The target is a DNA-binding MarR family transcriptional regulator from Stackebrandtia.

Target sequence: MARNDVLLELEEELQILIRKSRVAARGLASEVHPRLDRTAYPMLALLTRHPAMRISDIATALLLDKSTVSRQIDAAARLGLVSRVPDPTDARARLIELDPDAAEVIRRQRAERRSRLRDALSDWDSEELEELVRLLRKLYDSGL

Starting binder sequence: MSSIDSALDDLQDLLEINESGIELVSQFISLLRENGLEDYAKEFDSSVNSAFDETEDDYNAAAARVAKEFYDKYKGQ

Computed backbone of the complex, before any changes:
């Protein structure tokens, strides 16, 4: 009984977190380019951390169909945000490369989000932060 | 299936359920190809790309507009 009530509360809290994250992300894609589909933003953000990736690796990292990622890349390329370059290790493969100006916008946005996170959690002690990180990893590893 | 009318009914459903034009286009093109409607799939894909290239619409707007035009062009012809 009490365990099932806590599980329901957890589910509700996770949905709230997802909703708040989506609200916080409003406007990020349009700052990169006003015509960018916001669902393609995670692909661009991934490329700021991993400068040149194959489409298959992008799809795996984002948990998306390869055809969906390919279409995101086509649309972003038409906006000048990415390009396909030859993979020097495999002549049959292409790497997706992020435009440097787009990368700078996204890196600035990430730095601003990190600063806001630091401020929002400034009242938390280090042990609370470490425990939250541990519990989130444990949750992810549980097969969600 | 060779019937474009059936695929166009499904296109209306896809327009209502998808929050992303990229997902809409990907699913509709897959549907068309699975039903042997490759020429329609090529035309739809080309039309979306042209609308995106030739206007100031974002992808969602371009995809939605092309979907409505595609429906009107072929439904009940």
């Amino acid at each position: 009984m009490a365990r099932n009530d806590v599980l329901l509360e957890l589910e509700e809290e996770l949905q709230i977190l997802i909703r708040k994250s989506r609200v916080a992300a409003r406007g990020l894609a349009s700052e990169v380019h006003p015509r960018l589909d916001r669902t393609a933003y995670p692909m661009l953000a991934l490329l700021t951390r991993h400068p040149a990736m194959r489409i298959s690796d992008i799809a795996t990292a984002l948990l998306l169909d390869k055809s969906t990622v390919s279409r995101q890349i086509d649309a972003a390329a038409r906006l000048g945000l990415v390009s396909r370059v030859p993979d020097p290790t495999d002549a049959r493969a292409r790497l997706i490369e992020l435009d440097p100006d787009a990368a700078e916008v996204i890196r600035r946005q990430r730095a601003e989000r990190r600063s806001r996170l630091r401020d929002a959690l400034s009242d938390w002690d280090s042990e609370e932060l470490e425990e939250l990180v541990r519990l989130l990893r444990k949750l992810y590893d549980s097969g969600l | 299936m060779s019937s474009i009318d059936s695929a166009l009914d499904d296109l209306q459903d896809l327009l209502e359920i998808n929050e992303s034009g990229i997902e809409l286009v990907s699913q509709f093109i897959s549907l068309l190809r699975e039903n042997g409607l490759e020429d329609y799939a090529k035309e739809f894909d080309s039309s979306v790309n042209s609308a995106f290239d030739e206007t100031e619409d974002d992808y969602n707007a371009a995809a939605a507009r092309v979907a409505k035009e595609f429906y009107d062009k072929y439904k009940g012809q």

Nothing here was measured in a lab: every structure and every effect on binding is a computer prediction.

## Neighboring aspartates

Should D57->N + D58->R be avoided? As a pair, yes: predicted binding drops. In the starting binder, both residues sit in a loop beside the target's R35, with D57 making a backbone hydrogen bond to it and D58 resting against it. The mutant has no reliable placement on the target. Trading two negative charges for a neutral and a positive one near an arginine could be unfavorable, but the two effects can't be separated. The starting sequence remains the working design.

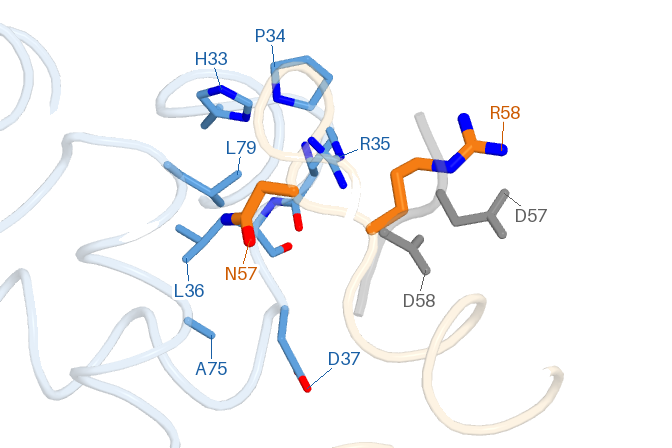
D57->N + D58->R laid onto the starting pose near target P34, R35 and D37, with old side chains in gray, new ones in orange and target residues in blue. Here and below, any dashes link polar atoms that lie close in one sampled model; the description keeps to bonds found in a majority of the models.

## Leucine at 26, glutamate at 58

Does S26->L + D58->E reduce the binder's affinity for the target? Yes, predicted affinity falls, and the mutations are dropped. S26, in the binder's second helix, hydrogen-bonds to target R71, which leucine's side chain cannot do. Glutamate keeps the charge of D58 but lengthens the side chain lying against target R35. The modelled complex is too uncertain to show which change matters.

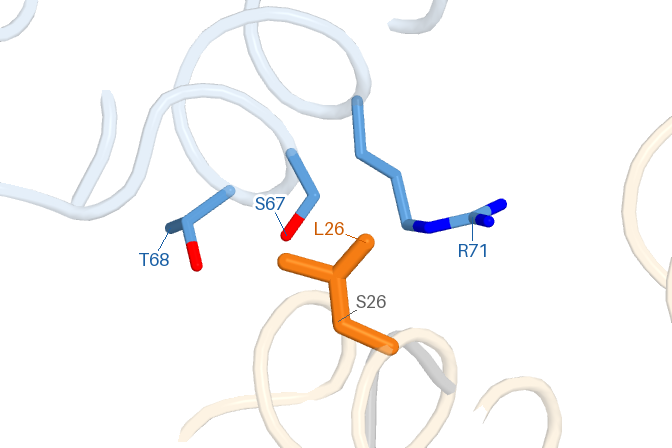
S26->L overlaid on the starting pose, beside target S67, T68 and R71.

## Methionine and leucine

Does F52->M + D58->L improve binding to the target? No, it is predicted to make binding worse, so the working design stands. F52, in the binder's third helix, nestles among target R35, A75, R78 and L79, and its backbone hydrogen-bonds to R35. A flat, rigid ring may fill that space better than flexible methionine. However, D58->L also removes a charge next to R35, and no dependable pose emerges to settle the matter.

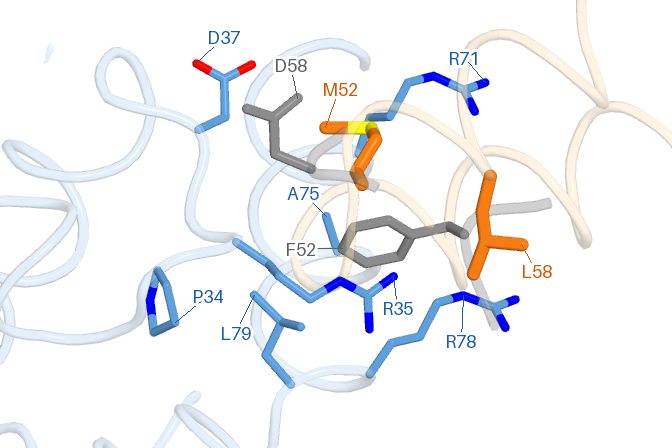
F52->M + D58->L placed on the starting pose, with target R35, A75, R78 and L79.

## Moving charges around

What's the predicted effect of S26->D + E56->K on binding? Neutral. The binder's S26 was hydrogen-bonded to target R71, whereas D26 touches and hydrogen-bonds to target S67 and T68. That also brings it near the like charge of target D65. In the binder's loop, E56 had a backbone hydrogen bond to target R35, which K56 only grazes. Gains and losses may cancel, and neither mutation is kept.

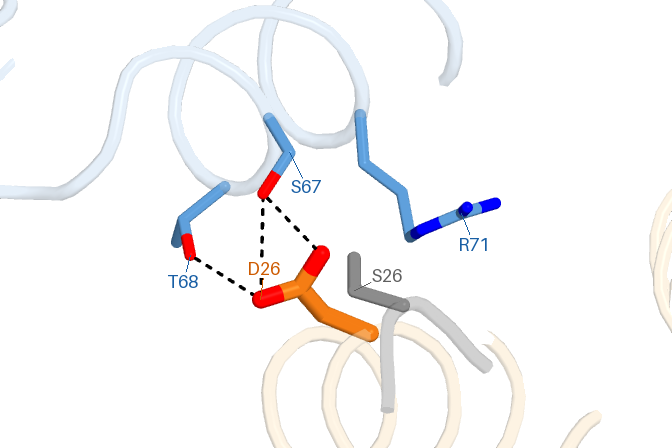
S26->D next to target S67, T68 and R71.

## Along the second helix

Does V25->T + Q27->E strengthen or weaken the complex? In the prediction it does neither, and the working design stays. Threonine has nearly the shape of valine, and the binder's T25 leans on target R71 just as V25 did. Binder position 27 has no lasting contact with the target as either glutamine or glutamate.

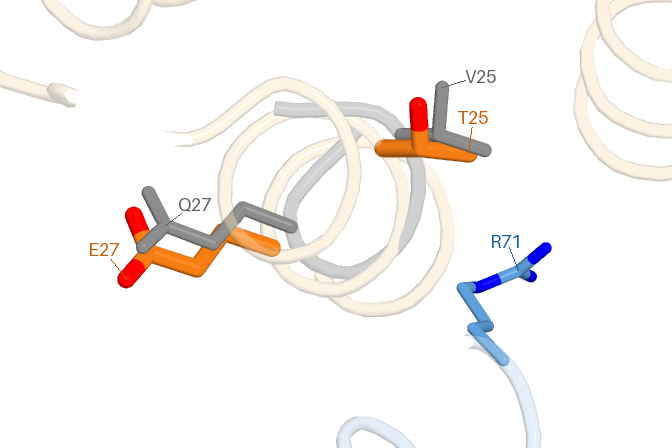
V25->T + Q27->E, shown with target R71.

## Valine at 45, threonine at 60

In what direction, if any, would D45->V + N60->T move binding? Downward, by the prediction, so the pair is set aside. D45, in the binder's third helix, forms a salt bridge with target R71, while N60, in the fourth, only brushes target D37. The mutant can't be positioned with confidence. Since valine has no charge to offer R71, the lost salt bridge is the likelier cause, though it isn't tested alone.

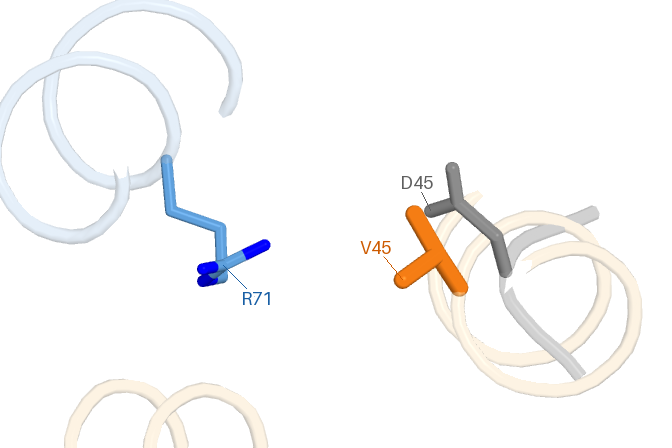
D45->V beside target R71.

## Asparagine at 20, serine at 23

Should S20->N + E23->S be avoided? Yes, binding is expected to drop, and the working design is unchanged. The binder's loop residue S20 hydrogen-bonds to target D37 and T39 and sits snugly against T39. Its E23 has only a glancing contact with target T68. Asparagine may be too long to reproduce serine's bonds, but the mutant gives no trustworthy pose in which to check.

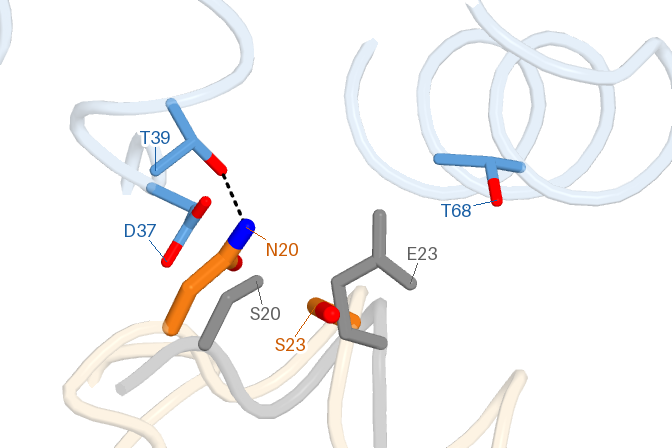
S20->N + E23->S with target D37, T39 and T68.

## A pair of glutamates

Does E19->N + E23->Y reduce affinity? Yes, computed affinity decreases, and these mutations are also discarded. Both binder residues are at the fringe of the interface, E19 skimming target R38 and E23 skimming target T68. The mutant has no convincing docked position, and such faint contacts don't explain why.

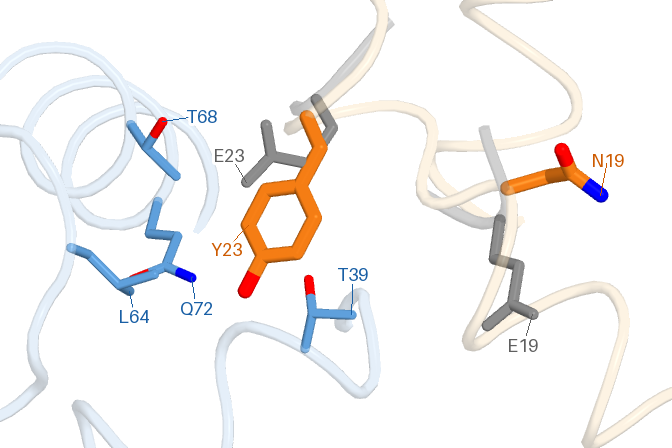
E19->N + E23->Y near target T39, L64, T68 and Q72.

## Serine and arginine in the loop

Does T55->S + D58->R improve binding? Yes, according to the prediction, and this mutant becomes the working design. The binder's S55 keeps the backbone hydrogen bond that T55 made to target R35. R58 lies against R35 as D58 did, and also hydrogen-bonds to the backbone of target P34, a natural use of arginine's long, donor-tipped side chain. Elsewhere, binder S26 switches its hydrogen bond from target R71 to S67, and binder I22 loses touch with target D37.

D58->R was also in the first mutant, which fared worse. Its partner mutation therefore matters, and arginine can't take sole credit here.

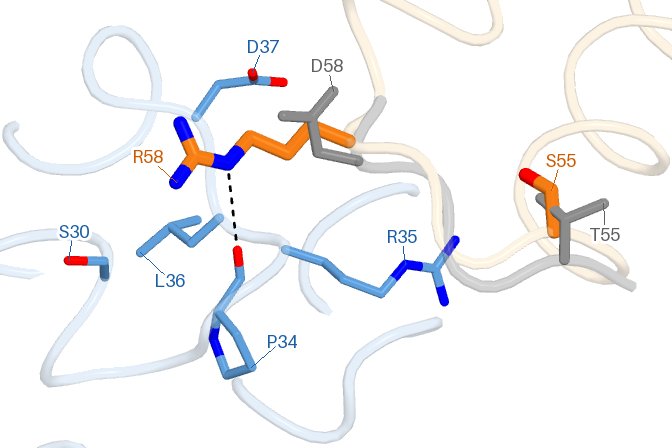
T55->S + D58->R alongside target P34, R35, L36 and D37.

## Tyrosine at 22, valine at 29

What's the modelled effect of I22->Y + I29->V? Positive, and strongly so. Both mutations join the working design. In the binder's second helix, I22 touched target T68, R71 and Q72. Y22 leaves T68, keeps R71 and Q72, and extends to D37, A40 and A75. Binder position 29 hardly meets target R71 before or after, so the broad ring spanning this patch is the more plausible source of the gain. Meanwhile, binder S26 settles against target S67, and binder R58 gives up its bond to target P34.

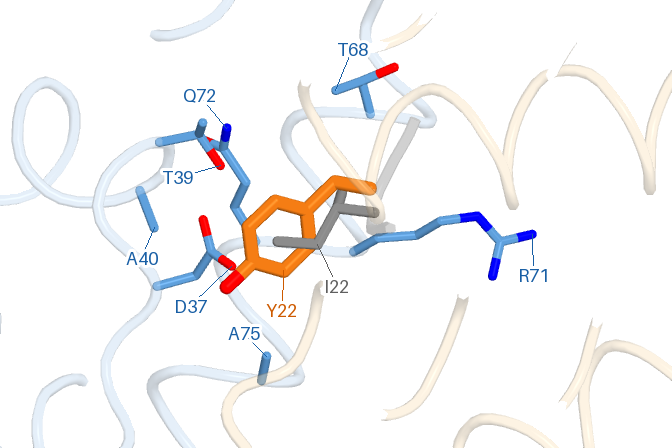
I22->Y among target D37, A40, T68, R71, Q72 and A75.

## Isoleucine at 22, alanine at 60

Does Y22->I + N60->A strengthen or weaken the complex? It is predicted to weaken it greatly, so the working design holds. The binder's I22 returns to target T68, R71 and Q72, giving up D37, A40 and A75. Binder N60 had come to rest against target D37, with a backbone hydrogen bond to it, and A60 retains only that bond. Binder R58 regains target P34 but leaves D37, and binder E23 and S26 loosen from target T68 and S67. The result supports tyrosine's importance, although alanine may share the blame.

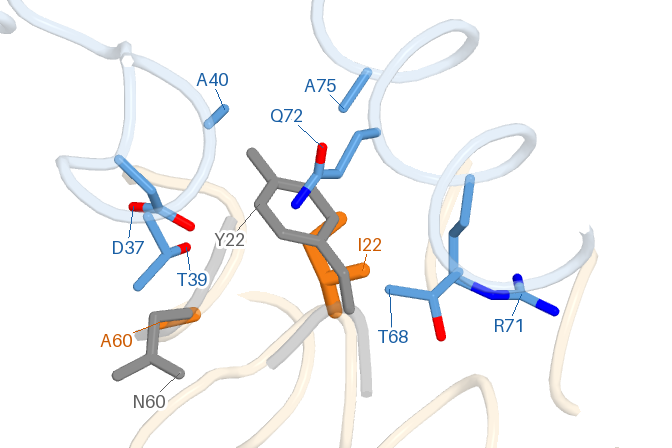
Y22->I + N60->A with target D37, A40, T68, R71, Q72 and A75.

## Asparagine and histidine

Which way, if any, would F52->N + R58->H move binding? Sharply downward in the prediction, and the mutant is rejected. Small, polar asparagine replaces the binder ring lodged among target R35, A75, R78 and L79. Histidine is shorter than the binder's R58 and mostly uncharged, so it may be a poorer partner for target R35 and D37. No reliable complex is found, as happened with the other mutant lacking F52, though both also changed position 58.

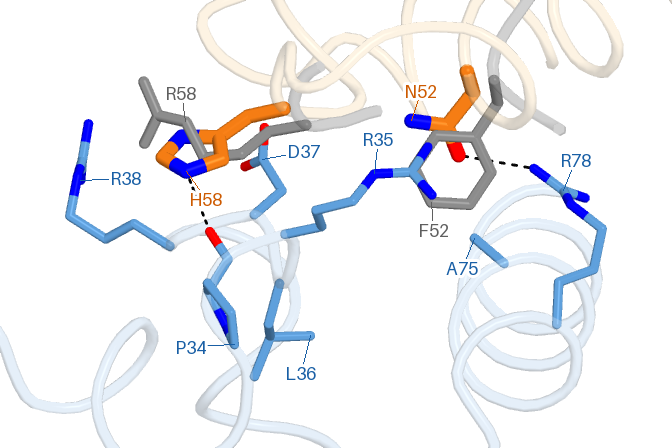
F52->N + R58->H near target R35, D37, A75 and R78.

## Two tyrosines

Should Y22->F + Y59->G be avoided? Yes, predicted binding plunges, and both tyrosines stay. Phenylalanine preserves the ring of binder Y22 and removes only its hydroxyl. Glycine strips away the whole side chain of binder Y59, which covers target A75, and may also loosen the fourth helix. With such a drastic partner and no credible pose, this mutant can't tell us whether the hydroxyl at 22 matters.

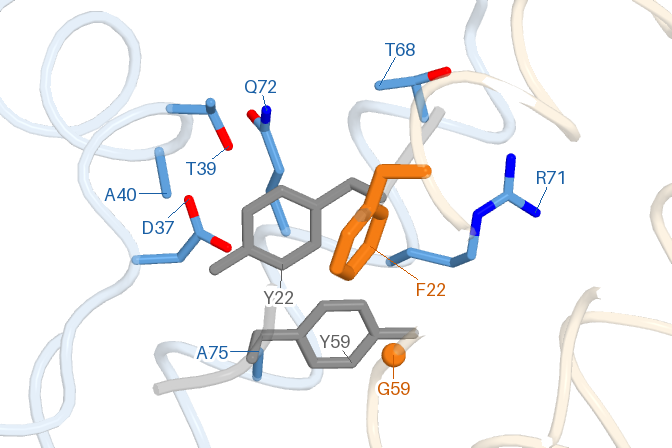
Y22->F + Y59->G with target D37, A40, R71, Q72 and A75.

## Glycine at 22, threonine at 25

Does Y22->G + V25->T reduce affinity? Yes, modelled affinity falls steeply, and neither mutation is adopted. Of the wide patch the binder's Y22 covered, G22 keeps just a trace of contact with target D37. Binder T25 no longer holds target R71, and binder E23 slips off target T68. Because V25->T was tolerated in an earlier mutant, the missing ring is the stronger suspect.

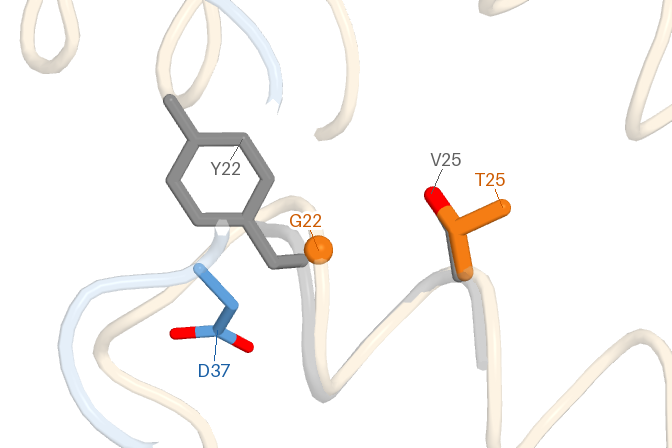
Y22->G + V25->T near target D37, with the old binder laid onto the new pose.

## Glutamate at 26, leucine at 56

Does S26->E + E56->L improve binding? No, it is expected to make binding much worse, and the working design carries on. The binder's S26 fits against target S67 and hydrogen-bonds to it, while its E56 only grazes target R35. The mutant's placement is unresolved. Aspartate was tolerated at 26 in the starting design, whereas mutants with leucine or glutamate lose ground. That hints at a preference for short polar side chains, though each came with a second mutation.

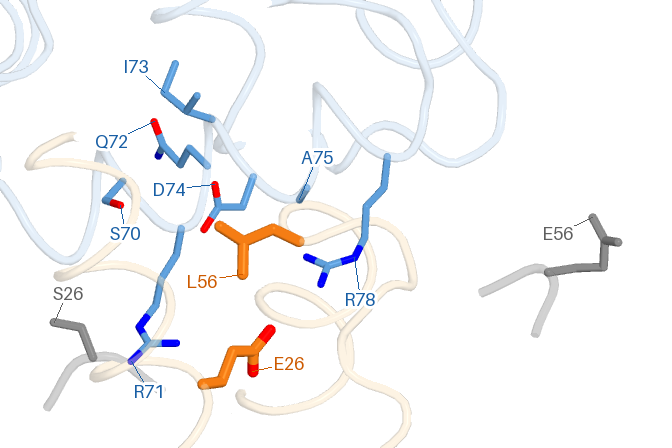
S26->E + E56->L superimposed on the working design's pose, with target S70, R71, D74 and R78.

## Asparagine and tyrosine in the loop

What's the computed effect of S55->N + R58->Y? Negative, so the loop is left as it was. The binder's S55 has a backbone hydrogen bond to target R35, but N55 makes no consistent contact. Y58 lies along target R35 and D37 as R58 did, and adds L36. That extra contact apparently fails to make up for the lost bond, the lost positive charge near D37, or both.

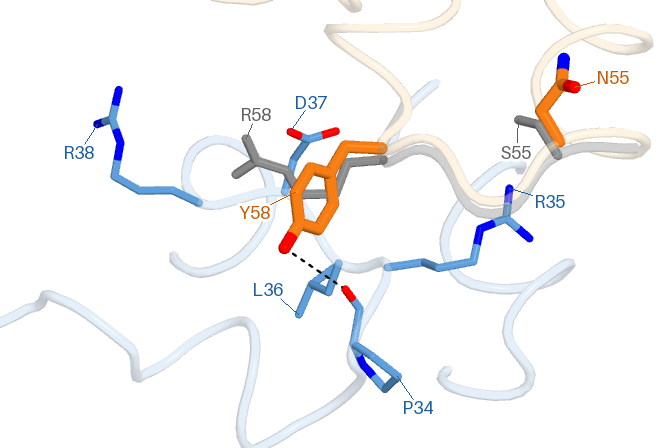
S55->N + R58->Y beside target R35, L36 and D37.

## Glycine at 22, serine at 60

Does Y22->G + N60->S strengthen or weaken the complex? The prediction has it weakening, and the pair is not kept. The binder's G22 makes only faint contact with target T68 and R71, leaving tyrosine's patch largely bare. Binder S60 keeps the backbone hydrogen bond to target D37 and replaces asparagine's packing there with a further hydrogen bond. The decline is milder than with the previous G22 mutant, so serine may be offsetting some of the damage.

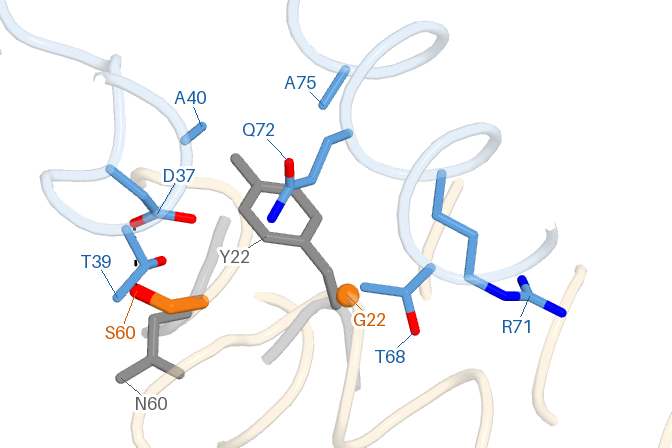
Y22->G + N60->S with target D37, T68, R71 and Q72.

## Two asparagines to serine

In what direction, if any, would N18->S + N60->S move binding? Upward, as predicted for this pair, and both mutations enter the working design. Binder loop position 18 has no stable target contact either way. S60 again hydrogen-bonds to target D37 in addition to its backbone bond, and a small hydroxyl suits a nearby carboxylate. Binder Y22 and the backbone of Y59 also gain hydrogen bonds to D37, while Y22 leaves target A75 and binder E23 leaves target T68. This network probably explains the gain, though an indirect effect of S18 can't be excluded.

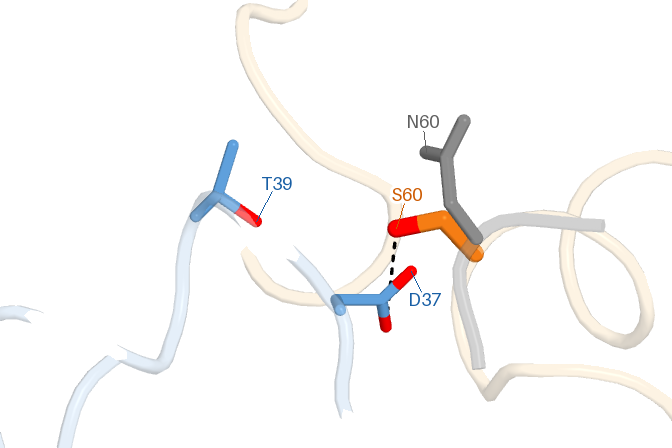
N60->S next to target D37 and T39.

## What this target wants

The best design carries N18->S + I22->Y + I29->V + T55->S + D58->R + N60->S. Its modelled interface is confident, and it is predicted to bind far better than the starting binder.

Final binder sequence: MSSIDSALDDLQDLLEISESGYELVSQFVSLLRENGLEDYAKEFDSSVNSAFDESEDRYSAAAARVAKEFYDKYKGQ

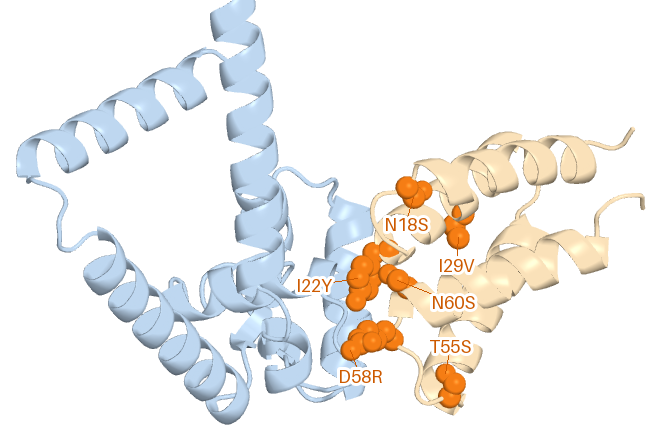
The final complex, with the target in pale blue, the binder in pale orange and the side chains that differ from the start as orange spheres.

The predictions favor large aromatic side chains at the heart of the interface. Binder Y22 spans target D37, A40, R71 and Q72, binder F52 sits among target R35, A75, R78 and L79, and binder Y59 covers A75. The case is strongest for tyrosine at 22, since it arrived with the largest gain and every mutant replacing it loses predicted affinity.

Around those rings, the predictions favor polar partners for the target's loop from P34 to D37. The binder's backbone at S55 and D57 bonds to target R35, while R58 lies along that loop and reaches P34 again in the final model. Target D37 takes hydrogen bonds from binder Y22, Y59 and S60. Acidic binder residues meet the target's arginines, D45 pairing with R71 and D53 with R78, although D53 is never mutated. Small polar side chains seem to suit binder positions 20 and 26, facing target T39 and S67.

The predictions argue against shrinking the aromatic residues, removing the charge at 45, or putting long side chains at 26. Every mutant here changes two positions, so these preferences are inferred from pairs, and a mutation may fare differently with another partner.